Scientist: The target is a bacterial phasin domain-containing protein, and the binder is a 94-residue minibinder.

Target sequence: MLQLEMIKQMIEFNRTAFDNTFKAMSMVQDQTEEMLLAYMEKAPWMPSEGKKVLKEWLDKCKKARDEYKKIVNDGFKKMEDIFSKSEKEAKKSAEAKSK

Starting binder: GGAELLEAARAGKASFIVQHLLAEWVLERLEEEEEEADEDESEEEKEERRQMMALVRRLLPRQRRAIAFLSALTGDPPENEEPERAVRRFKALA

Computed backbone of the complex, before any changes:
């Protein structure tokens, strides 16, 4: 029971660490995107096709970031589900022994 | 599972490399514009350029840190040539 609680706390710690790291990385990407768009919008030498390509690339960067977040979160959910099943089985086994 | 996570991390890393290379290029352009600025440019325009240069200089090390983190996560130290080629093609449009 104490070992199961330690594993649960480790899963939650790693999930929190990921969320914090992902948030920091997302802020860097958002600030970079804002800077790139602001610069390119004022660059008279940049053709409209180049501005369009840049906007499409930045959109793809956001989609890749969102997909990465989804995959990691789904992975944490799977670990939590597996642990919850293991916790239920350990409880059933402990109750059976007591009775 | 683990293969899907690895692919997603590699896509995220490539995304940061593209943004990092473009940010470096923008800084180079801003530095050239600072050297070539004439007296007809307003003080407001000069200050805006310098503020953007300062912003980019702050972003570059944070982008490198993100790339290093994702490289460690994937266990994949090699450079990714695809983002470098993509940025080269983009620069050719300019």
């Amino acid at each position: 029971m104490l070992q199961l609680e330690m594993i649960k706390q480790m899963i939650e710690f790693n999930r929190t660490a990921f969320d914090n790291t992902f948030k920091a990385m997302s802020m860097v990407q958002d600030q970079t995107e804002e800077m790139l768009l602001a610069y390119m919008e004022k660059a008279p030498w940049m053709p409209s096709e180049g501005k369009k390509v840049l906007k499409e690339w930045l959109d793809k960067c956001k989609k890749a970031r969102d997909e990465y977040k989804k995959i990691v979160n789904d992975g944490f959910k799977k670990m939590e589900d597996i642990f919850s099943k293991s916790e239920k089985e350990a409880k059933k086994s402990a109750e059976a022994k007591s009775k | 599972g683990g293969a899907e996570l690895l692919e997603a991390a590699r896509a995220g890393k490539a995304s940061f490399i593209v943004q990092h290379l473009l940010a470096e290029w923008v800084l180079e352009r801003l530095e050239e514009e600072e050297e070539e600025a004439d007296e007809d440019e307003s003080e407001e325009e000069k200050e805006e350029r310098r503020q953007m240069m300062a912003l980019v200089r702050r972003l570059l090390p944070r982008q490198r840190r993100a790339i290093a983190f994702l490289s460690a996560l994937t266990g994949d130290p090699p450079e990714n040539e695809e983002p470098e080629r993509a940025v080269r093609r983009f620069k050719a449009l300019a």

Where do they meet?

Colleague: Along a largely nonpolar stretch of the target's helices, including M25, M35, L36, Y39, W57 and Y68, and at a loop carrying W45, M46 and P47. Three binder helices cover this site. All the structures and binding effects here are computed, and none has been measured.

Scientist: Take A66I first. In the binder's second helix, A66 rests against the target's M25. What does a larger side chain do?

Colleague: Computed binding hardly moves, so the starting design stays. Isoleucine reaches the target's V28 as well as M25, but the binder's S15 loses its hydrogen bond to target Q29. The gain and loss may cancel.

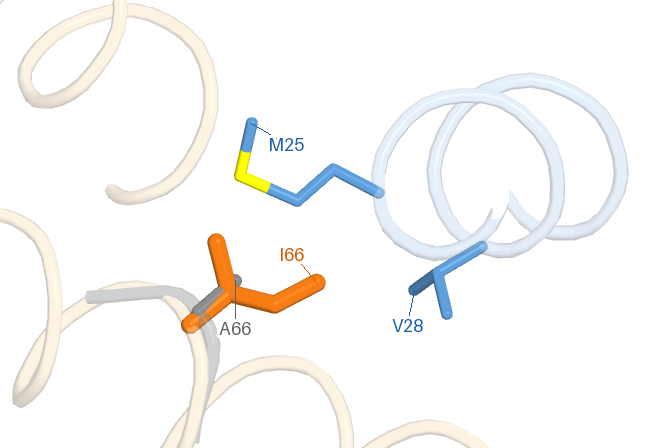
A66I beside target M25 and V28, with the old side chain gray, the new one orange and the target's residues blue. In every panel, a dashed line is a polar contact in that particular model; only those that persist from model to model count as bonds in the text.

Scientist: What about L22I? That leucine, in the binder's first helix, touches the target's L36.

Colleague: It is predicted to weaken binding greatly. Isoleucine still meets L36, but the binder's W25, V26 and F90 lose target M40, M35 and V53, respectively. Isoleucine branches right next to the backbone, which may disturb how this helix sits.

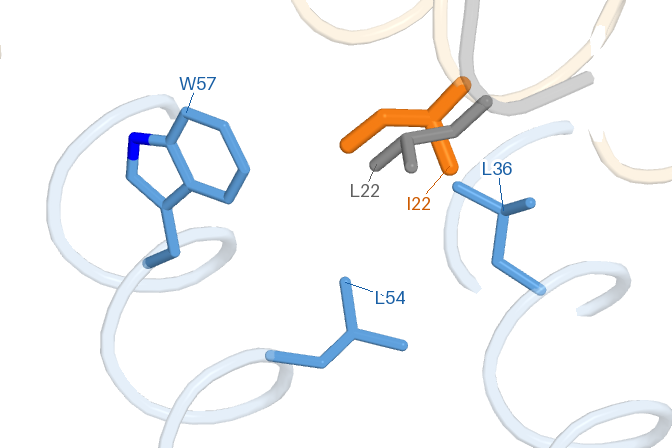
L22I with target L36, L54 and W57.

Scientist: Next is R29V+A86Y. R29 in the first helix lies against target W45, and A86 in the third against target W57.

Colleague: This variant comes out far behind in the prediction. Valine only grazes target Y39, while tyrosine keeps the W57 contact. The binder's E33 also loses its hydrogen bond to Y39. Shortening the arginine or crowding position 86 could be responsible, and the pair can't tell us which.

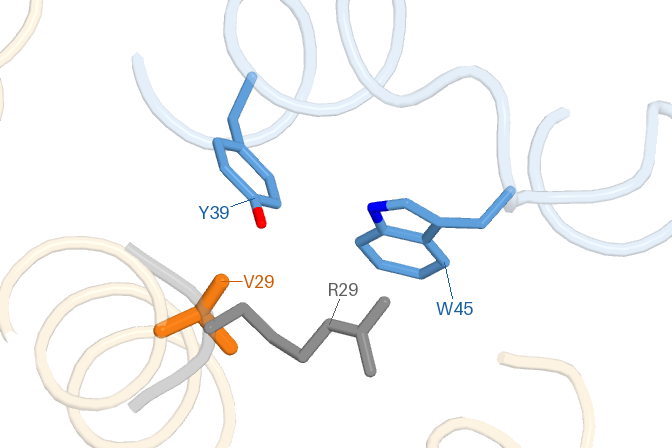
R29V with target Y39 and W45.

Scientist: And L30F, where the binder's first helix leans on target Y39?

Colleague: Computed binding drops sharply. The prediction can't place this variant reliably, so there are no new contacts to interpret. The rigid ring may not fit where leucine does, but that is a guess.

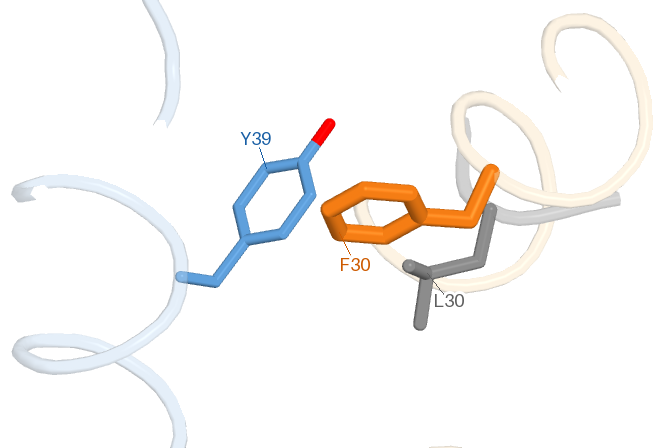
L30F near target Y39, with the variant overlaid on the earlier design's pose.

Scientist: F90, in the binder's third helix, sits among target M46, V53, L54 and W57. How does F90H fare?

Colleague: It is expected to hurt badly. Histidine makes no consistent contact with the target, and the binder's W25, R29 and A86 lose contacts too. A smaller, more polar ring is probably a poor substitute in such a greasy patch.

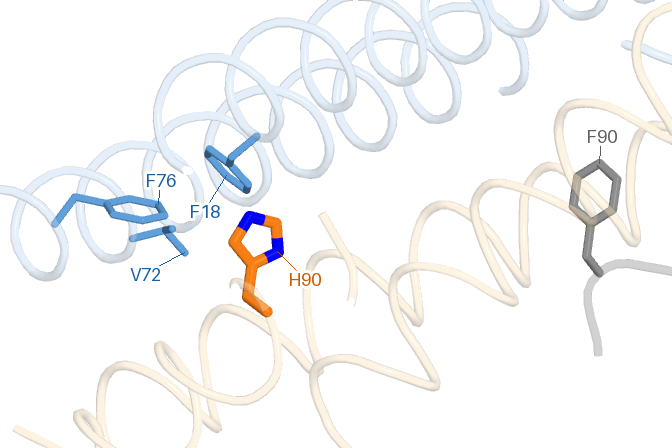
F90H with target F18, V72 and F76, with the old binder overlaid on the new pose.

Scientist: Then V26I+A86P. The binder's V26, in the first helix, touches target M35 and Y39, and A86 again starts against W57.

Colleague: Together they are predicted to be very harmful. Isoleucine adds target L36, but proline has no lasting target contact, and the hydrogen bond from binder E33 to Y39 disappears. Proline tends to disrupt helices, making it a plausible cause, though neither mutation is seen alone.

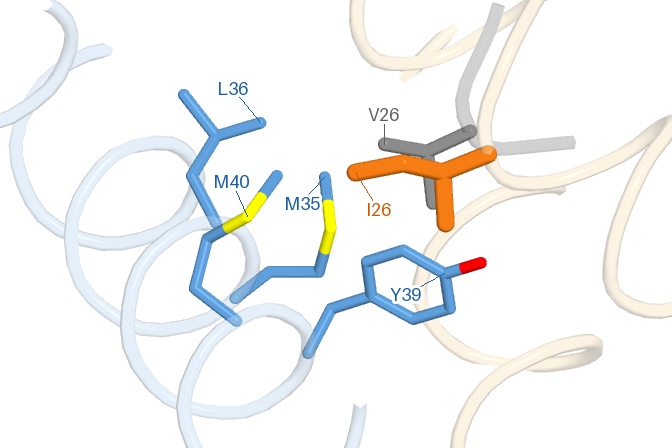
V26I with target M35, L36, Y39 and M40.

Scientist: Near the start of the binder's first helix, L5 contacts target I71. What happens with L5M?

Colleague: It is predicted to be harmless but no help, and the starting design remains. Methionine only brushes target Y68, I71 and V72. This end of the interface seems to tolerate a more flexible chain.

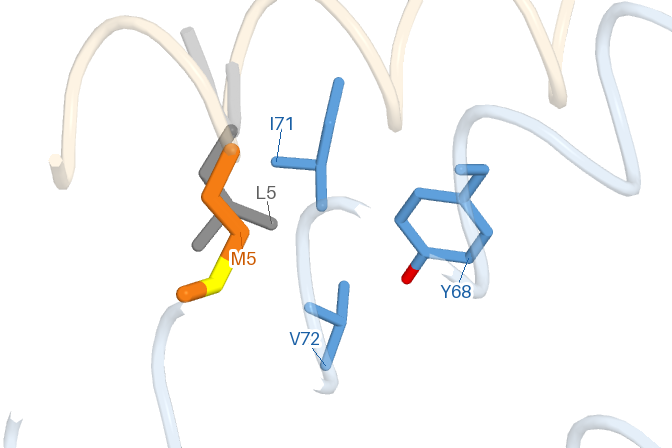
L5M with target Y68, I71 and V72.

Scientist: Back to the binder's L22, against target L36. What about L22A?

Colleague: Computed binding stays about level, so it isn't kept. Alanine still touches L36, although a few contacts elsewhere drop away. Since both leucine and alanine work in the prediction, isoleucine's problem is probably its branched shape, and bulk seems optional here.

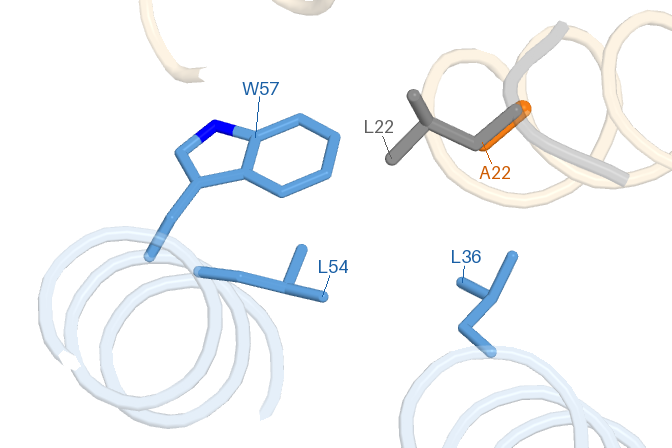
L22A with target L36, L54 and W57.

Scientist: Now S15V+A86L. In the first helix, S15 hydrogen-bonds to target Q29 and touches C61, while A86 lies on target W57.

Colleague: The pair comes out behind in the prediction. Valine keeps C61 but has no hydroxyl for Q29, and leucine fails to settle against the target. Either could matter. Every variant replacing A86 has fallen behind, but always with a second mutation present.

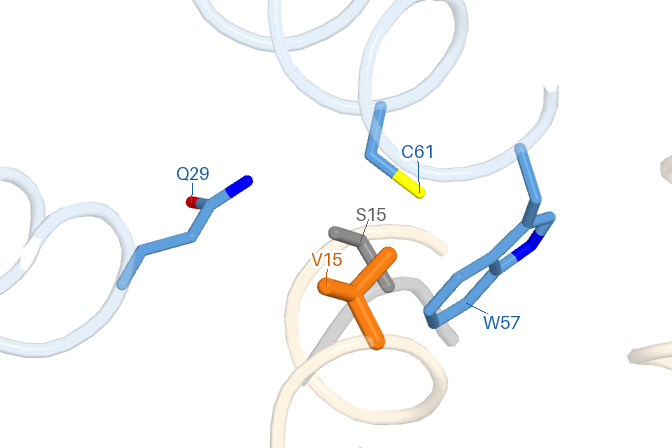
S15V with target Q29, W57 and C61.

Scientist: What does L5F do to the binder leucine that touches target I71?

Colleague: Computed binding goes up, and this becomes the best design so far. Phenylalanine contacts target Y68 as well as I71. Its broad ring may cover that surface better, even though the binder's A8 loses Y68 and its R29 loses W45.

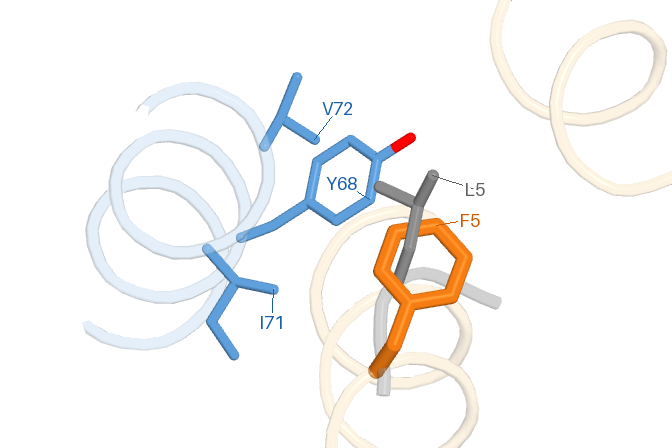
L5F with target Y68, I71 and V72.

Scientist: With F5 in place, consider A66I again. The binder's alanine still rests on target M25.

Colleague: This time it is predicted to weaken binding, so A66 stays. Isoleucine again adds target V28, but the binder's F5 shifts from I71 to V72, and its A9 and V18 lose target Y68 and C61. The extra bulk may nudge the whole binder, so the same mutation can have a different effect on a different background.

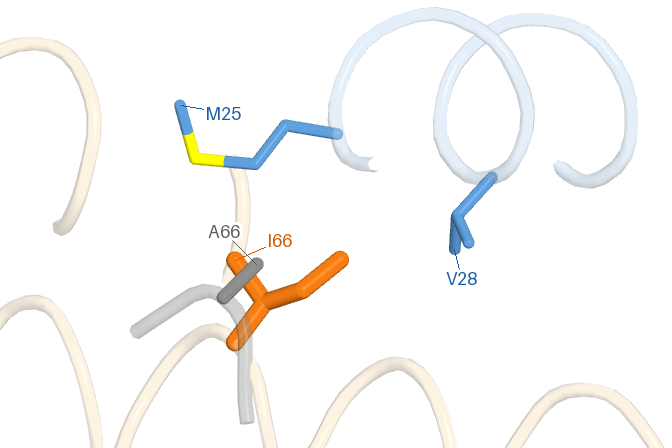
A66I with target M25 and V28.

Scientist: And F5R, replacing the binder ring that lies on target Y68 and I71?

Colleague: It is expected to help, and it gives us the best design so far. Arginine keeps I71, presumably through its long hydrocarbon stem, but loses Y68 and comes near the target's K78, another positive charge. Farther away, the binder's R29 gains target Y39 and W45. The local contacts don't explain the improvement, though position 5 evidently needn't be aromatic.

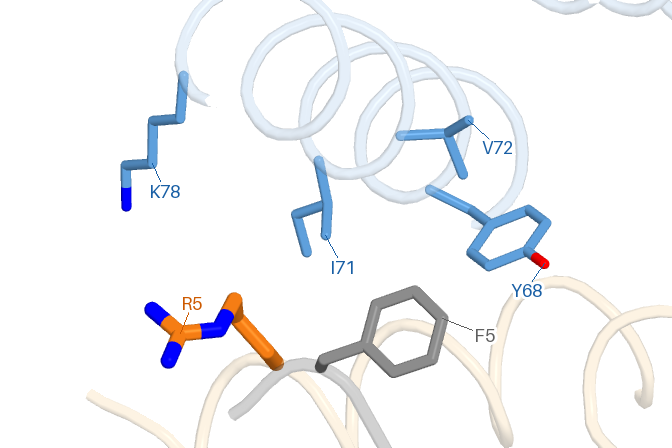
F5R with target Y68, I71, V72 and K78.

Scientist: Building on R5, we have G12Y+A94V. G12, in the first helix, only skims target A64, R65 and Y68. A94, the binder's last residue, touches target W45.

Colleague: This variant comes out ahead in the prediction and is carried forward as the best design so far. Tyrosine reaches target F22, M25, R65 and Y68, and valine meets W45, M46 and P47. Both seem to fill unused space, and replacing glycine may also steady the helix. The credit belongs to the pair, since neither is isolated.

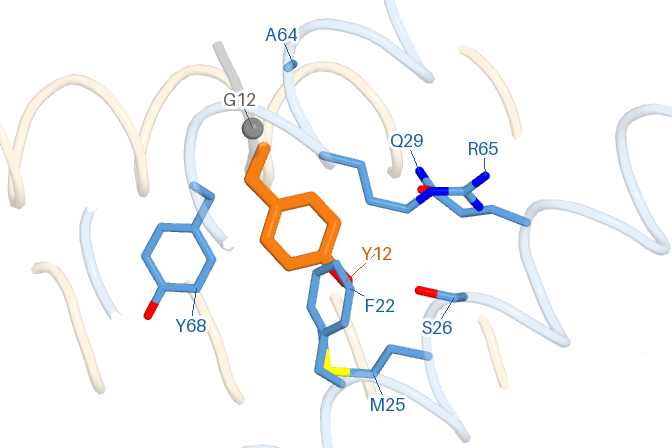
G12Y with target F22, M25, Q29, R65 and Y68.

Scientist: What about E4R+Q19K, both in the binder's first helix? E4 touches target I71 and sits near the similarly negative E67. Q19 lies against target Q29 and T32.

Colleague: Computed binding is essentially unchanged, so the pair is left out. Arginine keeps I71 and forms a salt bridge with E67. Lysine keeps Q29 and T32, adds C61 and hydrogen-bonds to the Q29 backbone. The cost of pulling charged groups away from water may offset those gains, or the mutations may offset each other.

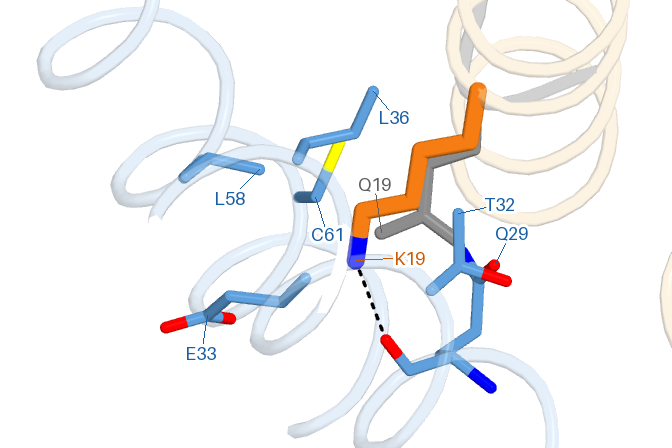
Q19K with target Q29, T32 and C61.

Scientist: In the binder's second helix, L59 contacts target Q31 and T32. How about L59Y?

Colleague: It is predicted to be neutral, and leucine stays. Tyrosine keeps Q31 and trades T32 for target V28 and M35, while the binder's V26 loses M35. The ring seems mostly to redistribute the packing.

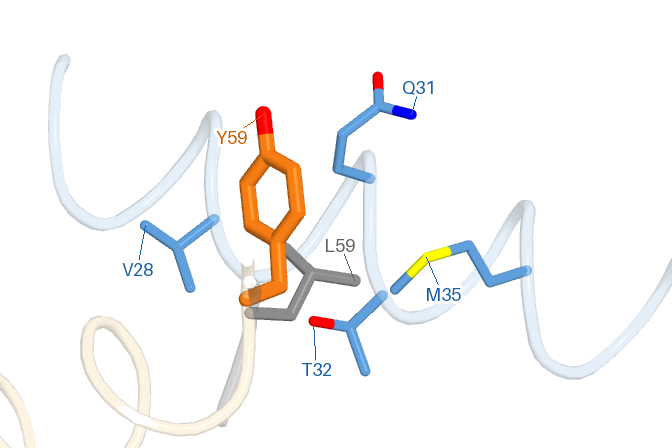
L59Y with target V28, Q31, T32 and M35.

Scientist: And A11K? That alanine, in the binder's first helix, is only just within reach of target A64.

Colleague: The prediction shows no real difference, so it isn't adopted. Lysine makes only glancing contact with target A64 and E67, without a salt bridge. It probably stays mostly in water, where an opposite charge nearby offers little.

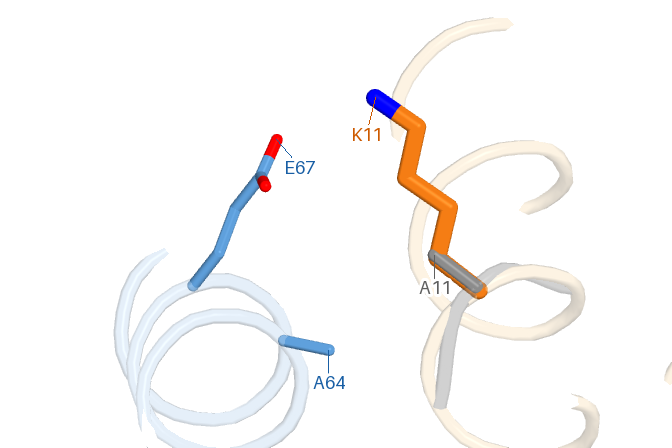
A11K with target A64 and E67.

Scientist: Which design is best overall?

Colleague: The one carrying L5R+G12Y+A94V, with position 5 having passed through phenylalanine. It comes out far ahead of the start in the prediction, and its interface is modelled with confidence.

Final binder: GGAERLEAARAYKASFIVQHLLAEWVLERLEEEEEEADEDESEEEKEERRQMMALVRRLLPRQRRAIAFLSALTGDPPENEEPERAVRRFKALV

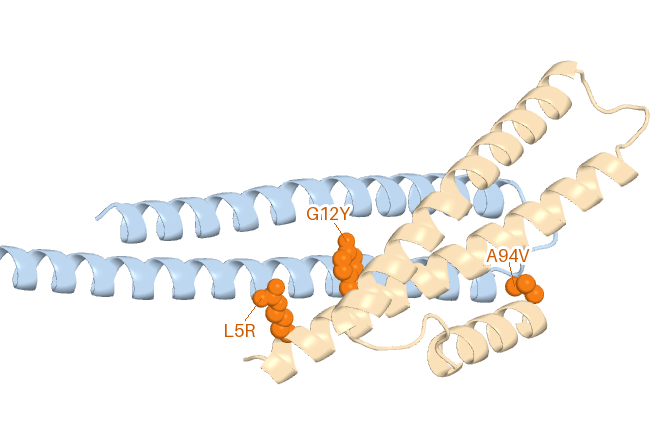
The final complex, with the target pale blue, the binder pale orange and the side chains that differ from the start as orange spheres.

Scientist: So what does this target want from a binder?

Colleague: The predictions favor broad nonpolar coverage around an undisturbed center. That means phenylalanine at binder position 90 against target V53 and W57, W25 against target M40, W45 and M46, and V26 and L30 against target Y39. The binder's M52, L55 and V56 cover target M35, while its S15, E33 and Q63 hydrogen-bond to target Q29, Y39 and T32. Several of these roles rest on modelled contacts alone.

The predicted gains come toward the ends of the site: phenylalanine or, better, arginine at binder position 5 beside target I71, and tyrosine at 12 together with valine at 94. The predictions favor leucine or alanine at 22, alanine at 66 and, less certainly, alanine at 86. They argue against isoleucine at 22, phenylalanine at 30 and histidine at 90, and suggest caution with proline inside a helix. New positive charges near target E67 bring no predicted gain in these variants.